Scientist: The target is an acyl carrier protein from Bacteroidota.

Its sequence is: MERNEIQLIVNGFLVEEFEINENLINPEARLIEDLGISSLDFVDIVVIIEKEFGFKVKREEITQIRTLKDMYVYIENRI

The starting minibinder is: NLSSEEEKELLEELKAKTKQKQDSIVENIGKKLTKDEKYAVVRAFASVAKEIMKDYHSEEIEKEFADALLDFAPRLMALNQ

In silico complex, binder last:
């Protein structure tokens, strides 16, 4: 799966599941500060990632995911 | 109408009760759940926690609920099949 497909899937669930404004979506957007993603939203995101991409997310790895680009890279490195 | 101290104590009690329920699910029900049902249980806890947090303004407590769920989910998912 290529990077652009990962981006389409991730951006899609952010807009549809978390009602994030498409205009705020860019690789440098900070998930918490710019997109308003809460700590509890991250629980849902972990679930969605595991279901969509088929790998287990480790709790200690979540802290490295701060921007949207971090999330794309995190997923890309594990599939 | 609860004081700030009473609200904090209530939330701590709620966190403890939530943990007890999560442990019980892992111990007594988790092996009978499909993978999709396990994820649905985790998301249900997250949904309830979000609803509770609408009335309270505490990123620290919200993070504590989230951390508990991130501990619970792999324990539930590790149960067979």

All structures and binding changes discussed here are computed predictions, not measurements.

What does Ala46Thr do? That alanine, on the binder's second helix, rests against target Val43.

Colleague: The design scores below its parent, the best sequence so far. Thr46 keeps the Val43 contact and hydrogen-bonds to target Asp44, but binder Tyr39 loses its packing and hydrogen bond with target Glu50. In this parent, fitting a branched side chain may shift the helix enough to cost a contact farther along.

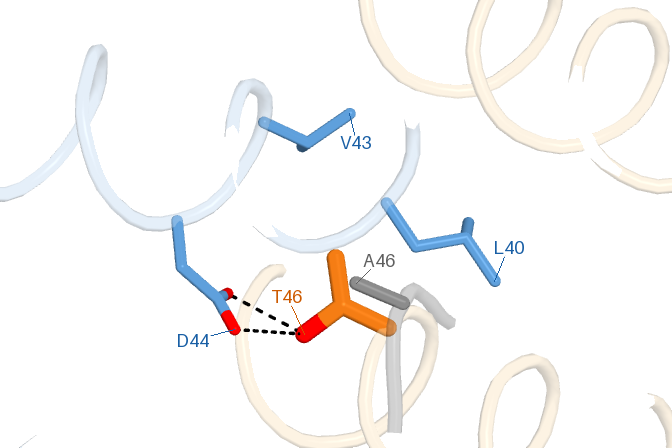
Ala46Thr beside target Leu40, Val43 and Asp44, with the old side chain gray, the new one orange and target residues blue. Only one of the repeated predictions is pictured each time, with dashes for its possible hydrogen bonds; the text goes by what most predictions agree on, which may be fewer bonds.

Scientist: What about Ala46Leu/Ala66Arg/Asp67Asn? Ala46 meets target Val43, while on the third helix Ala66 lies against target Ser39 and Leu40, and Asp67 forms a salt bridge with target Arg59.

Colleague: It is predicted to impair binding severely, and no reliable bound arrangement emerges. Long side chains may not fit where the alanines sit, and asparagine lacks the charge for a salt bridge, but these effects can't be separated.

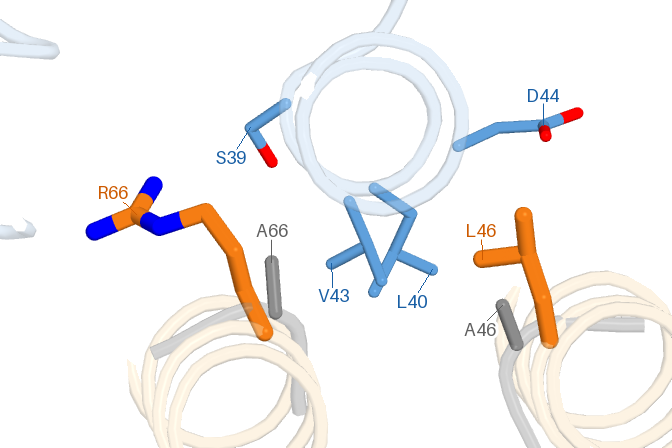
Ala66Arg and Ala46Leu with target Ser39, Leu40, Val43 and Asp44.

Scientist: And Asp67Tyr alone, replacing that partner of target Arg59?

Colleague: It scores far below the parent. Tyrosine still lies against Arg59, but the salt bridge is gone, suggesting that the negative charge matters more than contact alone.

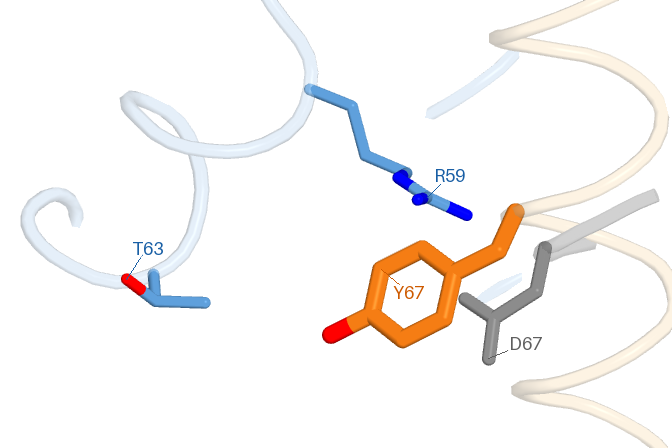
Asp67Tyr with target Arg59 and Thr63.

Scientist: How does Lys50Glu/Phe65Ile/Asp71Asn fare? Lys50 touches target Leu40 and pairs with target Asp41 and Asp44. Phe65 grazes the same leucine, and Asp71 pairs with target Arg59.

Colleague: It underperforms badly in silico, with no dependable placement on the target. Glutamate at position 50 would face two like charges, and Asn71 gives up an ion pair. Poor charge matching is a plausible cause, though no replacement is isolated.

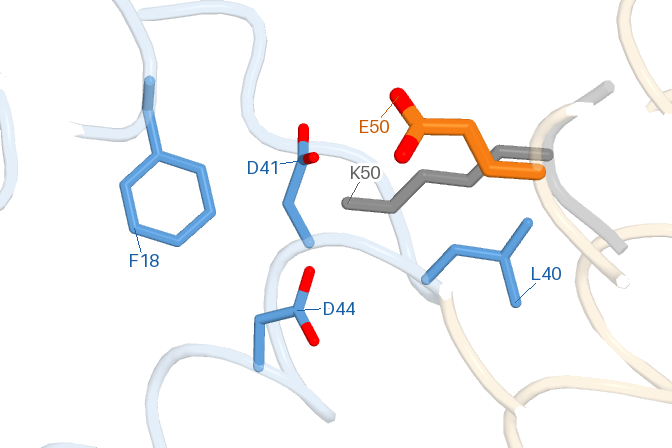
Lys50Glu with target Phe18, Leu40, Asp41 and Asp44.

Scientist: What if Asp67Ile puts an aliphatic side chain in place of the aspartate that pairs with target Arg59?

Colleague: That is computed to be unfavorable. Ile67 touches Arg59 without a salt bridge, and a new contact between binder Arg43 and target Ile48 doesn't compensate. The penalty is smaller than with tyrosine, but both point to the value of the charge.

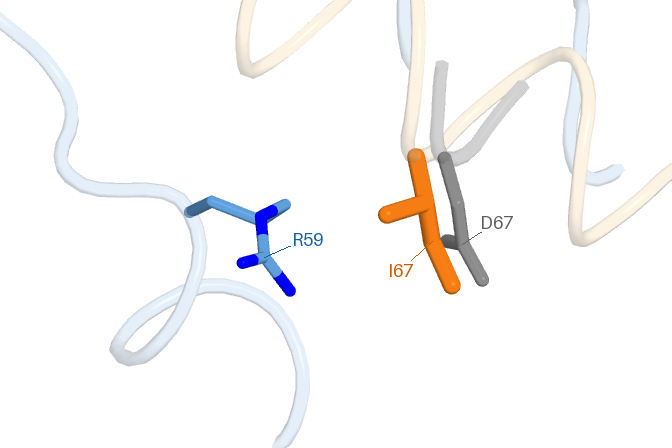
Asp67Ile with target Arg59.

Scientist: Met77, late in the binder's third helix, only brushes target Lys56. What happens with Met77Ile?

Colleague: The design scores below the parent. Ile77 lightly touches target Glu50 instead, and binder Tyr39 loses its hydrogen bond to that glutamate, which may account for the decline.

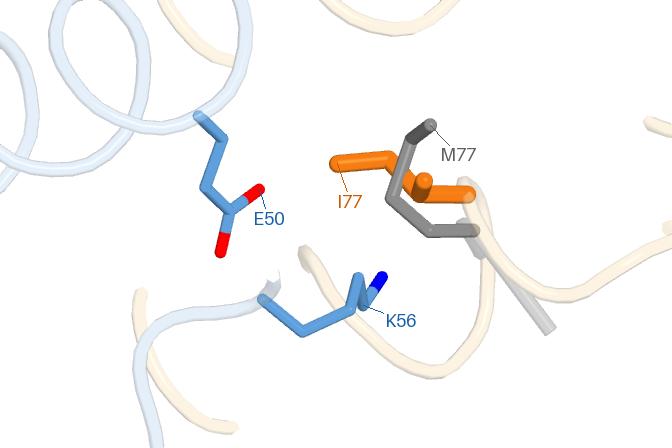
Met77Ile with target Glu50 and Lys56.

Scientist: And Ala73Leu, on the same helix, where the alanine has no consistent contact with the target?

Colleague: It is predicted to improve binding greatly, and this design becomes the parent. Leu73 reaches target Val47, which binder Tyr39, Val42 and Arg43 also contact. The longer side chain probably fills space that alanine leaves empty, shielding more of the hydrophobic patch from water.

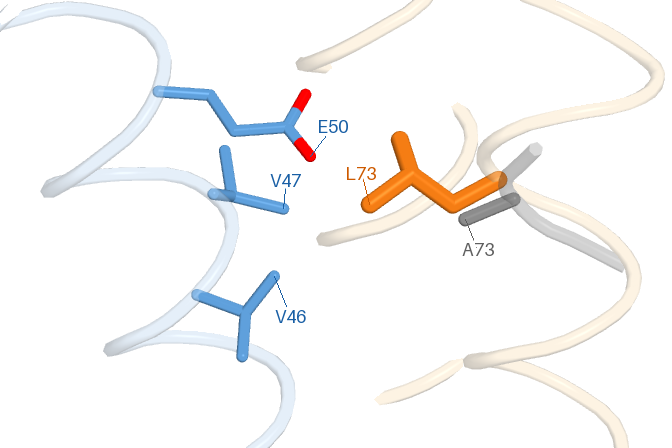
Ala73Leu with target Val46, Val47 and Glu50.

Scientist: With Leu73 in place, what does Lys8Arg/Ala46Thr/Ser58Gln do? Ala46 now just skims target Leu40, Val43 and Asp44. Lys8 in the binder's first helix and Ser58 in a loop make no lasting target contact.

Colleague: It outperforms the parent in silico, and all three replacements carry forward. Thr46 settles against Leu40, Val43 and Asp44, while the other two stay out of contact. Binder Asp71 loses some packing against target Arg59 but keeps its salt bridge. Threonine is unfavorable in the starting design, so Leu73 may alter how the helices sit and make it useful here. The accompanying replacements could also contribute.

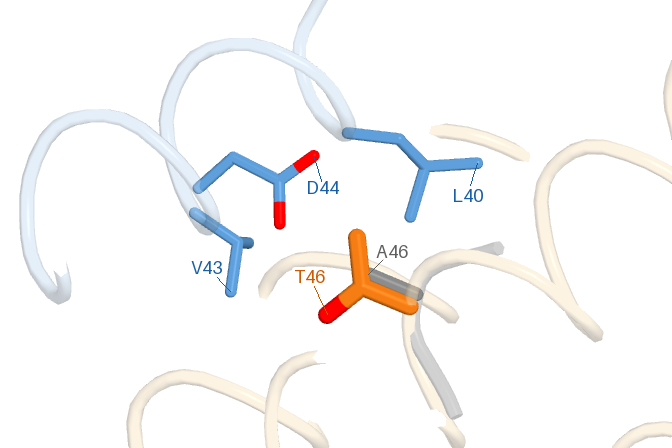
Ala46Thr with target Leu40, Val43 and Asp44.

Scientist: What about Glu13Lys/Val41Thr/Asp55Gly? These lie in the first helix, the second helix and a loop, and none steadily touches the target.

Colleague: The design scores about level with the parent, which is retained. The new residues also stay clear of the target, which probably explains why even a charge reversal is tolerated.

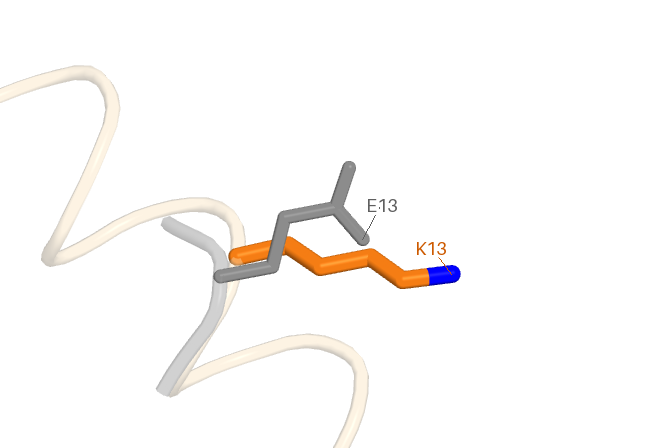
Glu13Lys, with no target residue close enough to draw.

Scientist: And Lys15Leu/Thr18Val/Ser47Ala, replacing polar residues of the first two helices that have no regular target partner?

Colleague: Predicted binding is essentially unchanged, so the parent stays. None of the three gains a contact. Added hydrophobicity seems to offer little where it doesn't reach the target.

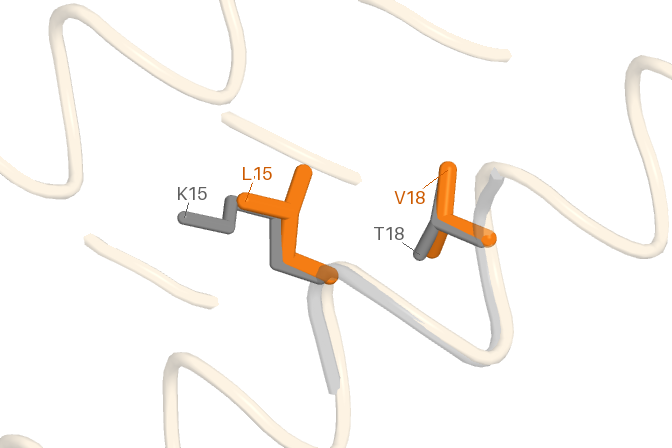
Lys15Leu and Thr18Val, with no target residue near enough to show.

Scientist: Lys21Ser/Phe45His/Leu79Val changes the first helix, the second helix and the tail, at positions without stable target contacts. How does it compare?

Colleague: It is computed to be roughly neutral and isn't kept. The new side chains don't engage the target. A backbone hydrogen bond appears between binder Asp67 and target Arg59, but brings no evident advantage.

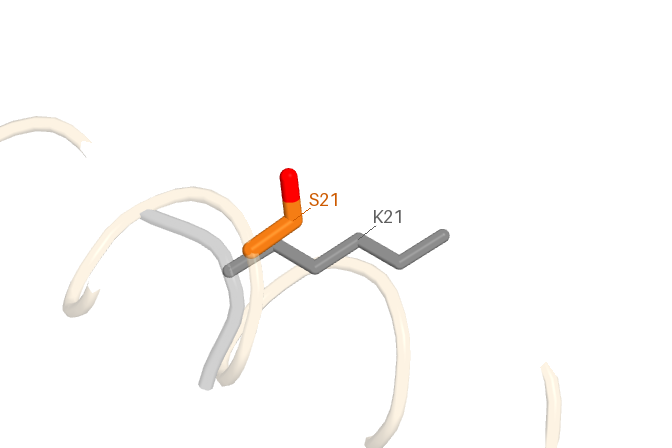
Lys21Ser, with no target residue within drawing range.

Scientist: What of Val42Asn/Ala49Ser/Leu73Ile? Val42 and Leu73 both press on target Val47, and Ala49 sits against target Leu40.

Colleague: It scores far below the parent. Each new residue keeps the same partner, but binder Tyr39 loses its hydrogen bond to target Glu50. Asparagine and serine put polar groups against hydrophobic side chains, and isoleucine branches closer to the backbone than leucine. Any of these could worsen the fit while preserving contact.

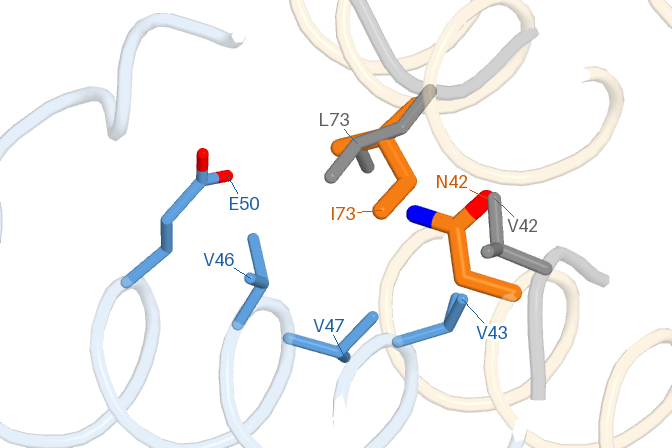
Leu73Ile and Val42Asn with target Val43, Val46, Val47 and Glu50.

Scientist: Consider Tyr39Phe/Ala66Gln/Leu70Ala. Tyr39 lies along target Val47, Glu50 and Lys51, hydrogen-bonding to the glutamate. Ala66 meets target Ser39 and Leu40, and Leu70 covers target Val43, Val46 and Ile62.

Colleague: Together they are computed to be strongly unfavorable, and the complex has no trustworthy geometry. Phenylalanine lacks the bonding hydroxyl, glutamine may crowd a close approach, and alanine would leave hydrophobic surface uncovered. Their individual shares are unknown.

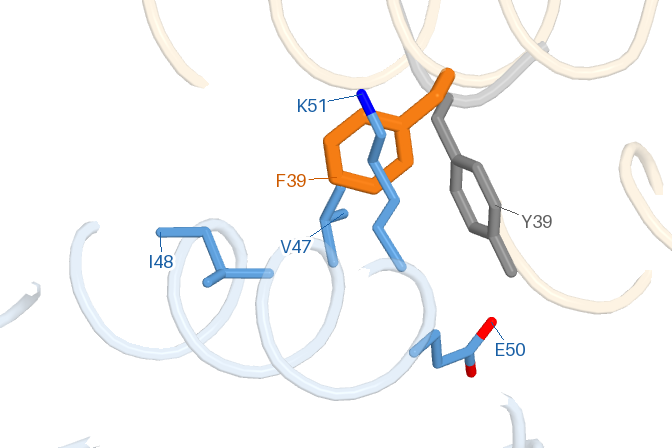
Tyr39Phe, laid onto the parent's pose, with target Val47, Ile48, Glu50 and Lys51.

Scientist: What does Gln22Val do? That first-helix glutamine has no persistent target contact.

Colleague: It underperforms the parent in silico. Valine makes no steady contact either, so the contacts don't explain this result.

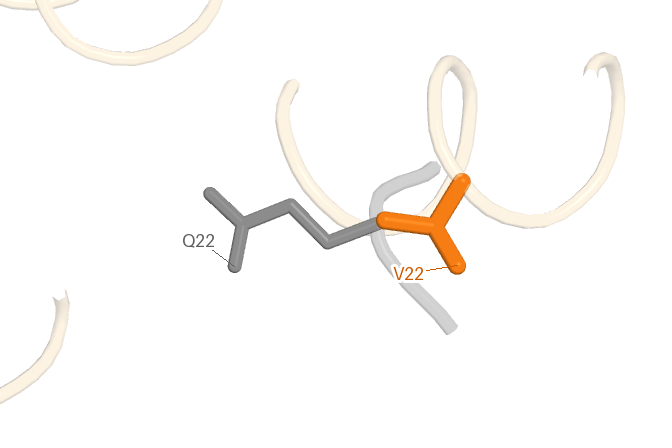
Gln22Val, with the parent laid onto the new pose and no target residue close enough to draw.

Scientist: And Lys32Gly, at another first-helix position without a steady target partner?

Colleague: It scores about the same as the parent and isn't adopted. Glycine adds no contact, and although it often destabilizes helices, no such cost is apparent here.

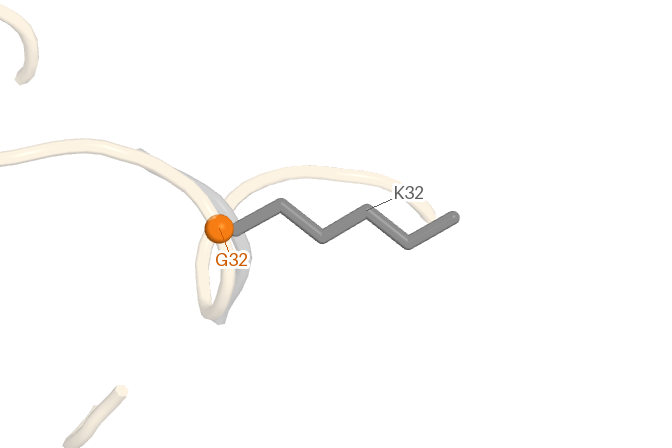
Lys32Gly, with no target residue near enough to appear.

Scientist: Binder Tyr39, Val42 and Leu73 surround target Val47, with the tyrosine also reaching target Glu50 and Lys51. What happens with Tyr39Arg/Val42Asp/Leu73Phe?

Colleague: The combination is predicted to impair binding sharply, leaving the binder's position uncertain. Burying charges beside a valine is likely costly, and phenylalanine may be too bulky for the space leucine fills. None can be blamed separately.

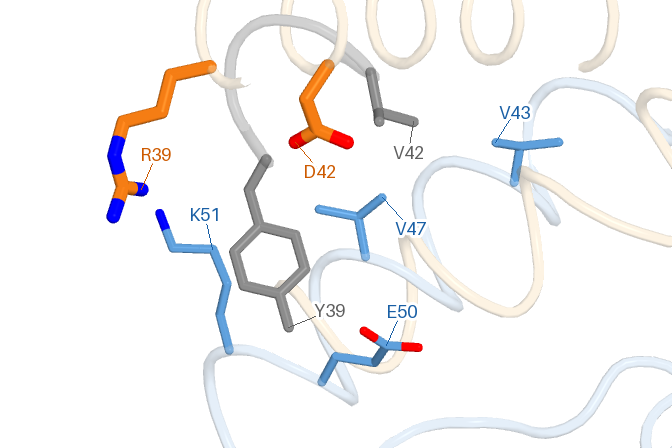
Tyr39Arg and Val42Asp, laid onto the parent's pose, with target Val43, Val47, Glu50 and Lys51.

Scientist: How about Tyr39Phe/Arg43Met/Ala49Arg? Tyr39 hydrogen-bonds to target Glu50, Arg43 forms salt bridges with target Glu17 and Asp44, and Ala49 touches target Leu40.

Colleague: This design scores far below the parent and yields no convincing bound structure. The replacements remove the groups that make the hydrogen bond and those salt bridges, and put a large charged residue by a leucine. Each could contribute.

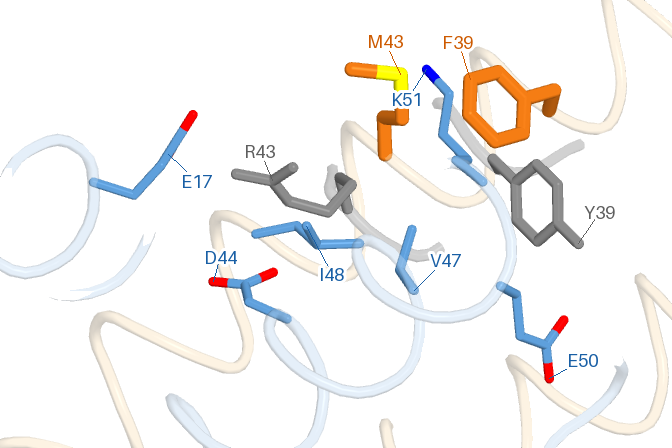
Arg43Met and Tyr39Phe, laid onto the parent's pose, with target Glu17, Asp44, Val47, Ile48, Glu50 and Lys51.

Scientist: What comes of Asp55Gly/Glu59Lys/Leu79Val? Glu59 is early in the third helix, the others are in loops, and none holds a target contact.

Colleague: It roughly matches the parent in silico and isn't carried forward. The new residues form no contacts, consistent with tolerance away from the interface.

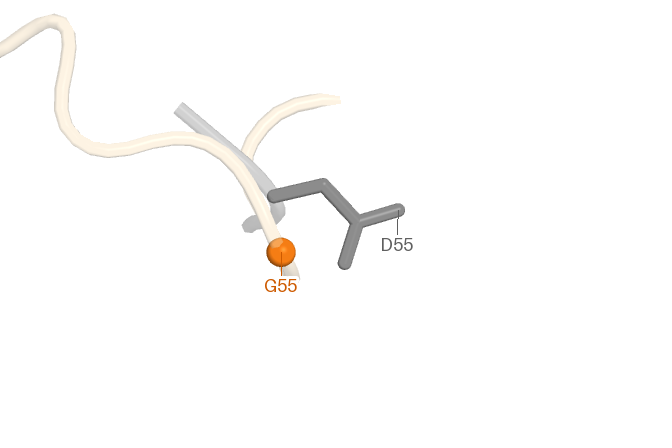
Asp55Gly, with no target residue close enough to show.

Scientist: And Glu62His, on the third helix, where the glutamate leans on target Leu40?

Colleague: It is computed to be unfavorable. Histidine keeps the Leu40 contact, and binder Glu59 gains a hydrogen bond to target Ser39, so the contacts offer no clear reason.

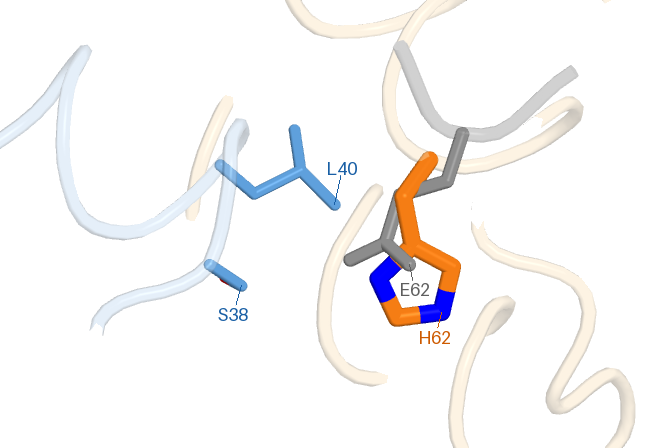
Glu62His with target Ser38 and Leu40.

Scientist: Which design is best overall?

Colleague: The one carrying Lys8Arg/Ala46Thr/Ser58Gln/Ala73Leu. It scores far above the start, and its interface is predicted with confidence.

Its sequence is: NLSSEEERELLEELKAKTKQKQDSIVENIGKKLTKDEKYAVVRAFTSVAKEIMKDYHQEEIEKEFADALLDFLPRLMALNQ

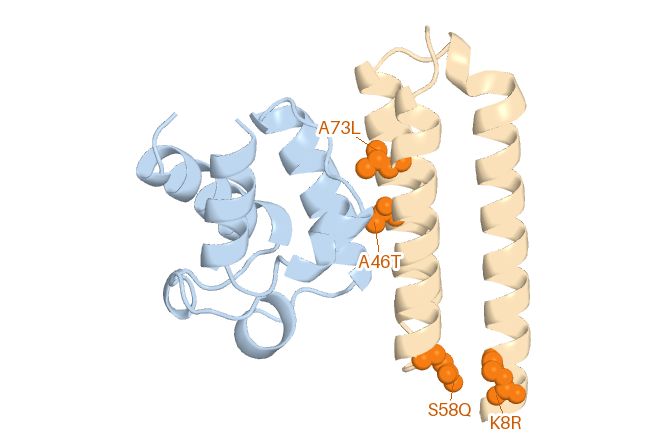
The whole final complex, with the target pale blue, the binder pale orange and side chains that differ from the start as orange spheres.

Scientist: What does this target want from a binder?

Colleague: The predictions favor two helices covering the hydrophobic strip of target Leu40, Val43, Val46 and Val47. Leucine at binder position 73 is the clearest gain, alongside nonpolar Val42, Leu69 and Leu70. The best design keeps small alanines at 49 and 66, while Thr46 appears to depend on its context.

Around that strip, they favor matched polar partners: binder Arg43 with target Glu17 and Asp44, binder Lys50 with target Asp41 and Asp44, binder Asp67 and Asp71 with target Arg59, and binder Tyr39 with target Glu50. Single replacements support keeping binder Asp67, Glu62, Met77 and, for unclear reasons, Gln22. Evidence for the other positions comes mostly from combined replacements or modelled contacts.

They disfavor removing those charge pairs, placing polar groups against the hydrophobic strip, and crowding the small residues. Most replacements away from the interface leave predicted binding about where it is.